The target was a DUF5062 family protein from Aliagarivorans.

Target sequence: MKTYKHEAQMLKKALQVGELYAQQRGFAKFPAGTSEKDKVAAIYMLLAEDKQLTPLPKDKQTGPEMRHKLVLWLAKQLPEDHYLLET

Starting antibody Fv, each chain numbered sequentially: VH: EVQLVESGGGLVQPGGSLRLSCEASEITLSDYFMNWVRQAPGKGLEWVSIILTSGRTYYADSVKGRFTISRDNSKNTMYLQMNSLRAEDTAVYYCARSTDESSELFWGQGTLVTVSS VL: QSVLTQPPSVSAAPGQKVTISCSGSSSKEAFLLVSWYQQLPGTAPKLLIYDNDERASGIPDRFSGSKSGTSATLGITGLQTGDEADYYCGTFDFFIIRWVFGGGTKLTVL

Predicted starting complex, target first:
Amino acid sequence: MKTYKHEAQMLKKALQVGELYAQQRGFAKFPAGTSEKDKVAAIYMLLAEDKQLTPLPKDKQTGPEMRHKLVLWLAKQLPEDHYLLET
Amino acid sequence: EVQLVESGGGLVQPGGSLRLSCEASEITLSDYFMNWVRQAPGKGLEWVSIILTSGRTYYADSVKGRFTISRDNSKNTMYLQMNSLRAEDTAVYYCARSTDESSELFWGQGTLVTVSS
Amino acid sequence: QSVLTQPPSVSAAPGQKVTISCSGSSSKEAFLLVSWYQQLPGTAPKLLIYDNDERASGIPDRFSGSKSGTSATLGITGLQTGDEADYYCGTFDFFIIRWVFGGGTKLTVL
């Protein structure tokens, strides 16, 4: 499994990009105080439904696995020499 | 109080060279992304260059190949080496601190570069 | 062109309110987190708002920021003659690693 030095920052950016994606799809902003866990789950499900990432097997849809899927989804959108892609 | 102090501005002829310095107090420059941003007289802000914490550098297309950003950690100082200067490089040059955690830019007071025959 | 769009000028009387808009280009990734800067005549830009709606230290609450989609707004209430300045929006395009600024808005307090 590929591990990035900046995974926490990558997740933060993935949630920001994912929320913009959701708004473009017609969804409202997350309510103030929405937890990171709930944002991760909502964005993961939307991206999986839209075939923007390969879904996890049902028994592996855990918080850590969904976070990692969002990190990988962001990573493939970045130029290969991007500073966030350091391992 | 954290301060960024630019120096090295002045009058230079087209085709000439100049090196700007940015010295920081109360922070370690290598812990931050450091930027040069310029403002031509009466004009808006134009980003010029950035050096990341890793030492990676990026440049605006208008200065690529002519300008080089660098950092000397032992002096806590950032530099901008400007070569092959043109009249359109005339501006106040600001150093500015940023991070990858927020959209904050913290600005110095600027140094004027005038490129004129 | 990676320039954010701002109106060239706005004006209002002392005590009134104004808003200044900032619109991203077609590159939506470049417009995630917006910051706003005040530049008084002859001075360096000063940070007012960052991360769309967070006030910088020492900035009074009559300055506010918001963002929706590709549009951001700086709000100023209780206008004072000392608010006369140029205002810039900016964002860090983390995909290609550069800052992008708006063209600036001159605020006149009449």

Every structure and effect described here was computed by a predictive model, not measured.

## Mutant 1

We began with H:Arg56Ser in the binder's heavy chain and L:Phe94Glu in its light chain. H:Arg56 had touched the target's Tyr83 and hydrogen-bonded to its Asp81 backbone (target residues carry no prefix). L:Phe94, in CDR-L3, had nestled among Lys13, Val17, Leu74, Leu78 and Leu84, its backbone bonding to His82.

Predicted affinity was far lower, and no reliable pose emerged. A charge in that greasy patch was a plausible cause, though either change could have contributed.

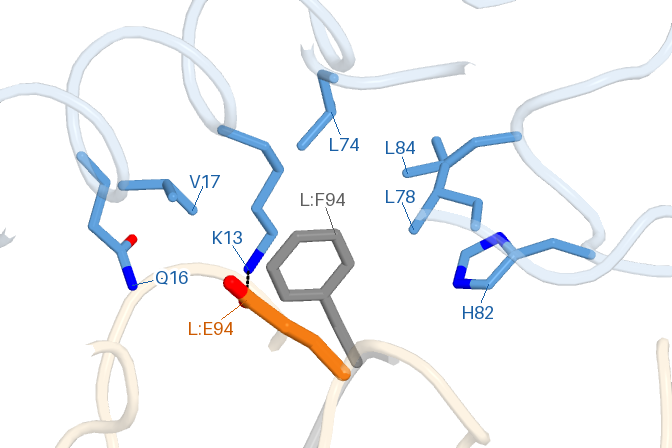
L:Phe94Glu, old side chain gray and new orange, with target residues including Lys13, Val17 and Leu74 in blue. The close-ups each come from a single predicted structure, whose polar contacts are dashed; the text follows the consensus of the predictions, so the two can differ.

## Mutant 2

Next, L:Phe94Arg alone replaced the ring in that same patch. This was predicted to be strongly deleterious. The binder could not be placed with confidence, probably because arginine brought a positive charge among nonpolar side chains and close to Lys13.

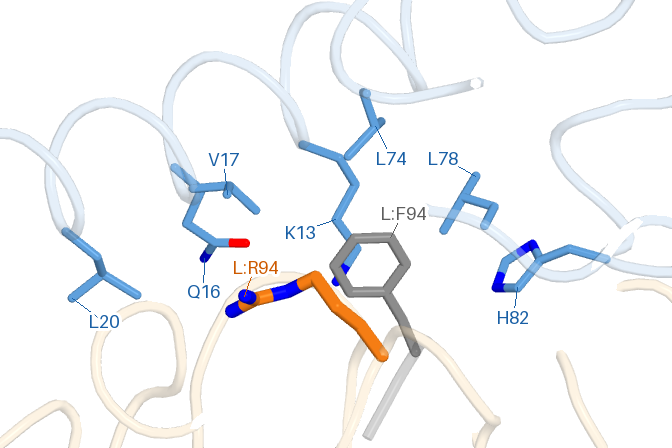
L:Phe94Arg beside target Lys13, Val17, Leu74 and Leu78.

## Mutant 3

L:Phe94Ser came with H:Phe33Ile, at a CDR-H1 ring that had rested on Tyr83. Computed affinity fell far below the baseline, again without a dependable pose. Serine is uncharged, so lost hydrophobic bulk may have been enough, although the second change clouded that reading.

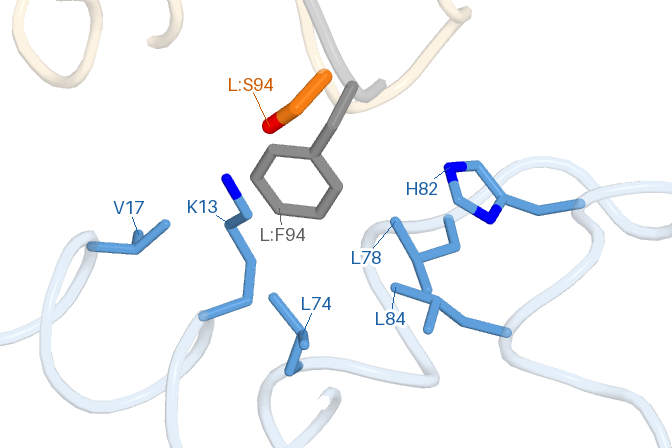
L:Phe94Ser with target Val17, Leu74, Leu78 and Leu84.

## Mutant 4

L:Phe92Arg altered a CDR-L3 residue that had only grazed Tyr83. It was predicted to be deleterious. The arginine landed near Lys13, suggesting repulsion between like charges. The binder shifted, and H:Phe33 and H:Asp100 lost their packing on Tyr83, though H:Arg56 gained a salt bridge to Glu86.

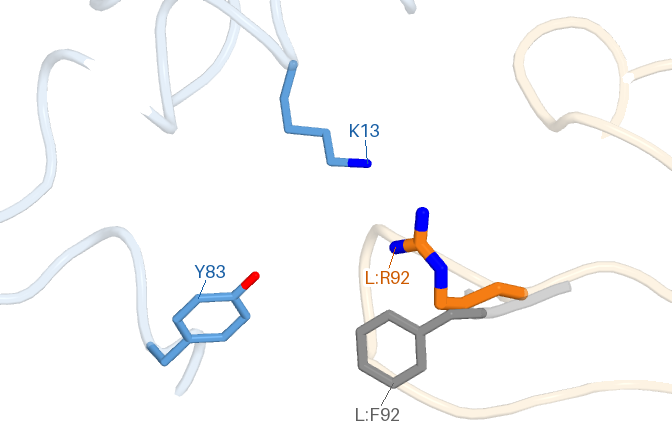
L:Phe92Arg near target Lys13 and Tyr83.

## Mutant 5

Further along that loop, L:Ile97Ser replaced a side chain lying against His82 and Tyr83. The prediction was neutral, and the baseline stayed. Serine merely brushed both residues, so close packing here apparently added little.

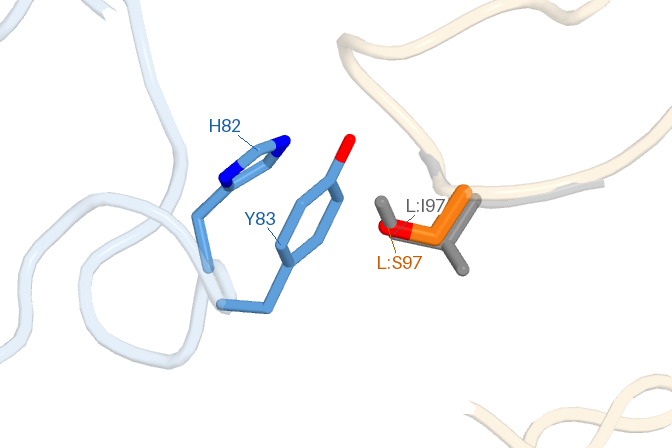
L:Ile97Ser beside target His82 and Tyr83.

## Mutant 6

L:Phe95Val removed a CDR-L3 ring that had leaned on Val17 and Leu78. The change was predicted to be beneficial, and this mutant became the baseline. Valine kept the Leu78 contact and gained a backbone hydrogen bond to His82. Some neighboring packing was lost, but the smaller side chain perhaps let the loop settle more comfortably.

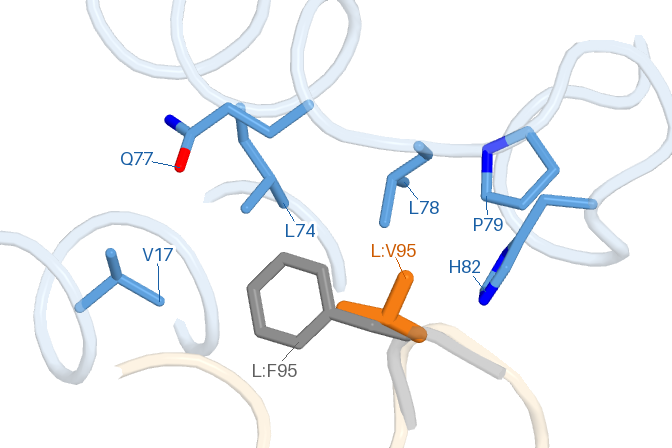
L:Phe95Val with target Val17, Leu78, Pro79 and His82.

## Mutant 7

L:Val95Tyr and L:Ile97Tyr enlarged that valine on Leu78 and the isoleucine on Tyr83. Together they gave much lower predicted affinity. L:Tyr95 touched Gln77 and Leu78, and L:Tyr97 bonded to the backbone of Asp81 and His82, but H:Asp100 lost hydrogen bonds to Gln9 and Tyr83. Accommodating two rings may have disturbed the heavy chain's fit.

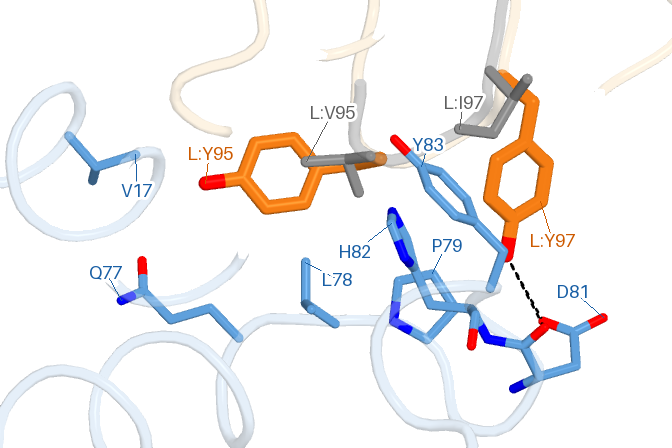
L:Val95Tyr and L:Ile97Tyr with target Gln77, Leu78, Asp81, His82 and Tyr83.

## Mutant 8

H:Phe33Ser and H:Tyr58Ala removed rings in CDR-H1 and CDR-H2, each in only glancing contact with Tyr83. The pair was predicted to be strongly deleterious. Neither replacement held any contact, and hydrogen bonds from H:Arg56 and H:Asp100 disappeared. One or both rings probably helped to position those neighbors.

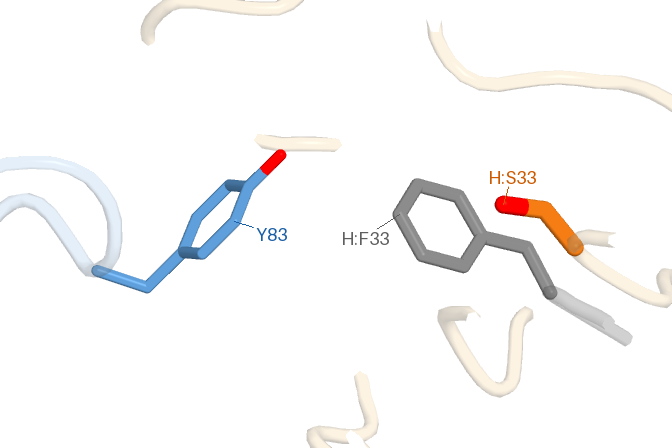
H:Phe33Ser with target Tyr83.

## Mutant 9

In CDR-H3, H:Glu101Thr replaced a glutamate that had formed a salt bridge with Lys12. Modelled affinity was lower. Threonine still touched Lys12 and made a backbone hydrogen bond to Gln16, but that seemingly could not repay the lost charge pair and H:Asp100's lost bonds to Gln9 and Tyr83.

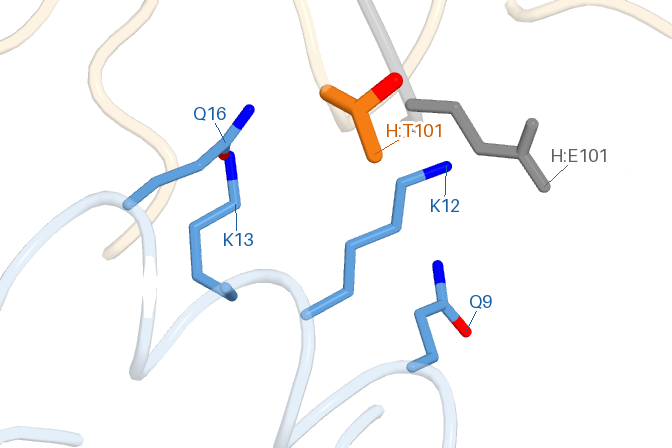
H:Glu101Thr with target Gln9, Lys12, Lys13 and Gln16.

## Mutant 10

H:Asp100Gln was paired with L:Leu32Trp in CDR-L1. The aspartate had hydrogen-bonded with Gln9, Lys13 and Tyr83, while the leucine had covered Gln16, Val17 and Leu20. The combination was predicted to be neutral and was not kept.

In a shifted pose, glutamine still bonded to Gln9 and Tyr83, whereas tryptophan scarcely reached Leu20. New packing by L:Leu33 may have offset contacts lost by L:Val95.

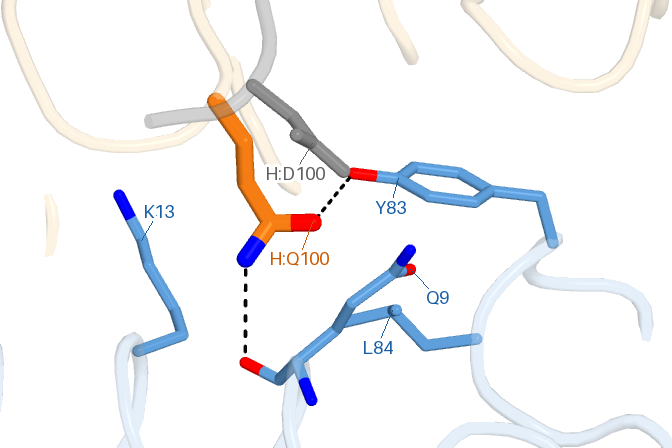
H:Asp100Gln with target Gln9, Lys13 and Tyr83.

## Mutant 11

L:Leu33Thr altered a residue skimming Gln16, and L:Phe94Leu replaced the ring against Lys13, Val17, Leu74 and Leu84. Predicted affinity dropped steeply, leaving no trustworthy pose. Leucine is hydrophobic too, so the patch might have needed the ring's size and flat shape, though that change was not isolated.

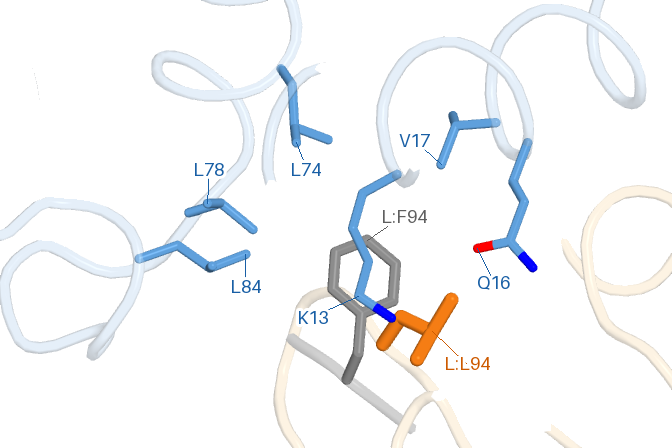
L:Phe94Leu with target Lys13, Val17, Leu74 and Leu84.

## Mutant 12

Then came H:Phe33Tyr and L:Phe31Leu. The first ring had lightly touched Tyr83, and the second, in CDR-L1, had made no lasting contact. Predicted affinity was higher, and both changes entered the baseline.

The binder moved, with H:Tyr33 hydrogen-bonding to Tyr83 and L:Leu31 packing against Val17, Leu20 and Tyr21. L:Leu33 also settled onto Gln16 and Leu20, while H:Arg56 and H:Asp100 gave up bonds to Asp81 and Gln9, respectively. The added hydroxyl, the wider hydrophobic coverage, or both could have explained the gain.

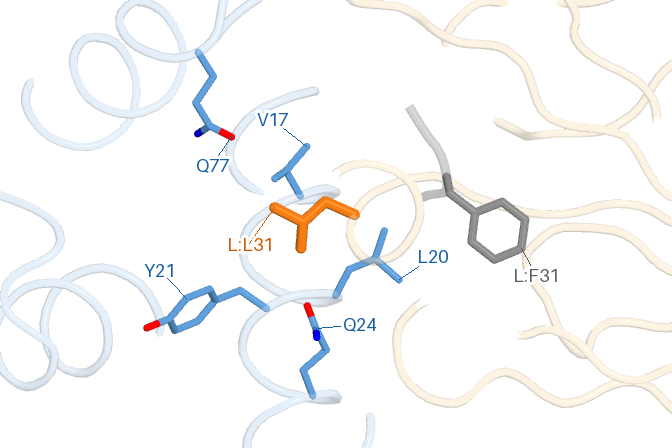
L:Phe31Leu with target Val17, Leu20 and Tyr21, the old binder laid onto the new pose.

## Mutant 13

H:Glu101Thr returned, now on a baseline where the glutamate made only a backbone hydrogen bond to Gln16. This time it was predicted to be neutral, and glutamate stayed. Threonine preserved that bond, and with no salt bridge to lose, the swap presumably cost little.

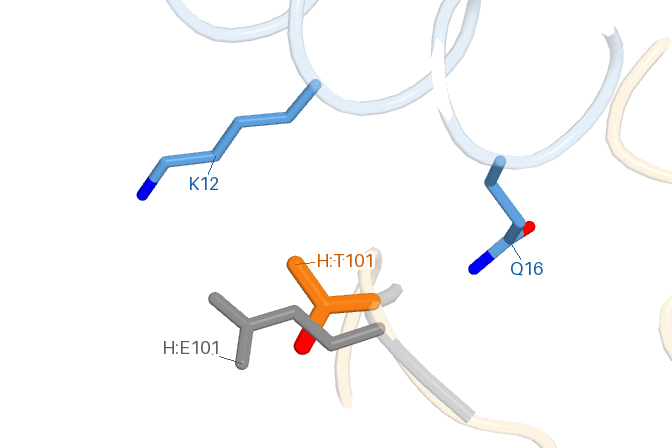
H:Glu101Thr beside target Lys12 and Gln16.

## Mutant 14

L:Leu31Met and L:Phe94Leu changed the leucine on Val17, Leu20 and Tyr21, and the ring on Lys13, Val17, Leu74 and Leu78. Computed affinity was far lower. No convincing complex was found, but the earlier mutants pointed to L:Phe94 as the likelier loss.

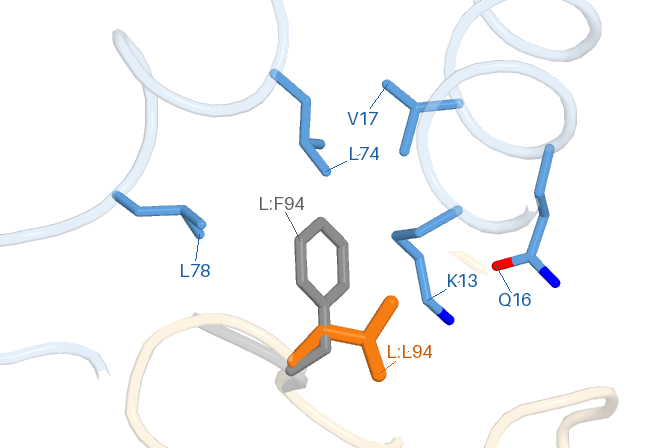
L:Phe94Leu with target Lys13, Val17, Leu74 and Leu78, the mutant laid onto the baseline's pose.

## Mutant 15

Within CDR-L1, L:Glu29Ile changed a residue without a stable target partner, and L:Leu31Tyr replaced the leucine on Val17, Leu20 and Tyr21. The pair was predicted to be beneficial and was carried forward.

Tyrosine lay against Val17 and Tyr21, isoleucine found no steady partner, and H:Glu101 lost its bond to Gln16. These contacts did not explain the gain.

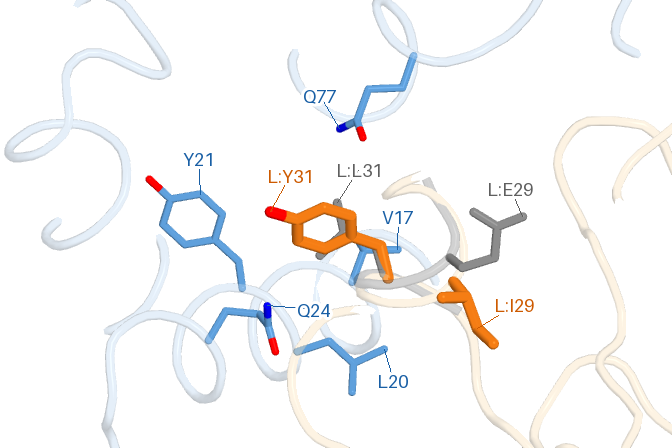
L:Leu31Tyr and L:Glu29Ile with target Val17, Leu20, Tyr21 and Gln24.

## Mutant 16

L:Tyr31Ala cut that ring on Val17 and Tyr21 back to a methyl group. Predicted affinity was lower, so tyrosine remained. Alanine made only faint contact with Gln16, Val17 and Leu20, and was probably too short to cover this surface.

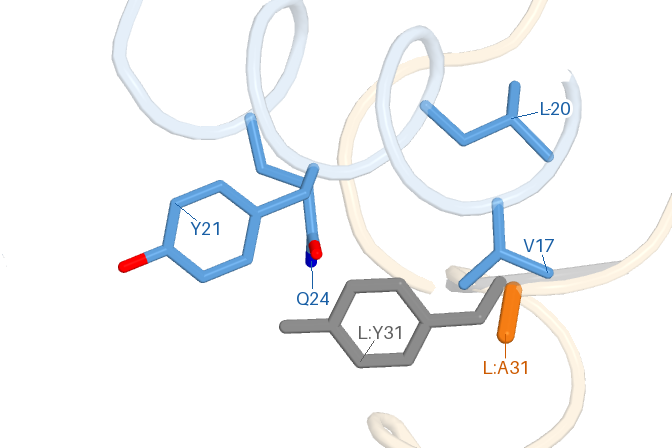
L:Tyr31Ala with target Val17, Leu20 and Tyr21.

## What the predictions favored

The best design was mutant 15, carrying H:Phe33Tyr, L:Glu29Ile, L:Phe31Tyr and L:Phe95Val relative to the start. Its predicted affinity was far higher than the starting design's, and its interface was confidently modelled.

Final sequence: VH: EVQLVESGGGLVQPGGSLRLSCEASEITLSDYYMNWVRQAPGKGLEWVSIILTSGRTYYADSVKGRFTISRDNSKNTMYLQMNSLRAEDTAVYYCARSTDESSELFWGQGTLVTVSS VL: QSVLTQPPSVSAAPGQKVTISCSGSSSKIAYLLVSWYQQLPGTAPKLLIYDNDERASGIPDRFSGSKSGTSATLGITGLQTGDEADYYCGTFDFVIIRWVFGGGTKLTVL

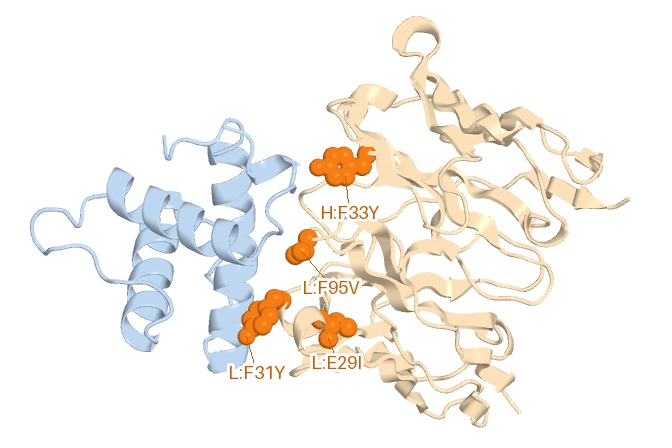
The whole final complex, target pale blue and binder pale orange, with side chains that differ from the start as orange spheres.

So what did this target want? Above all, the predictions favored phenylalanine at L:94, against Lys13, Val17, Leu74 and Leu78. Around it, they favored a compact valine at L:95, its backbone bonded to His82, and a substantial side chain such as tyrosine at L:31, over Val17 and Tyr21. L:Leu33 extended that packing to Gln16 and Leu20.

Tyr83 was a second focus, hydrogen-bonded by H:Tyr33 and flanked by H:Leu52, H:Arg56 and L:Ile97, the last of which tolerated serine. Complementary charges completed the modelled interface, though most were never tested alone: H:Asp100 with Lys13, H:Glu101 with Lys12, L:Asp53 and L:Glu54 with Lys29, and H:Arg56 with Glu86.

The predictions disfavored every mutant that replaced L:Phe94, even with leucine. They also argued against a positive charge at L:92 near Lys13, paired tyrosines at L:95 and L:97, alanine at L:31, stripping the rings from H:33 and H:58 together, and removing H:Glu101 where it paired with Lys12.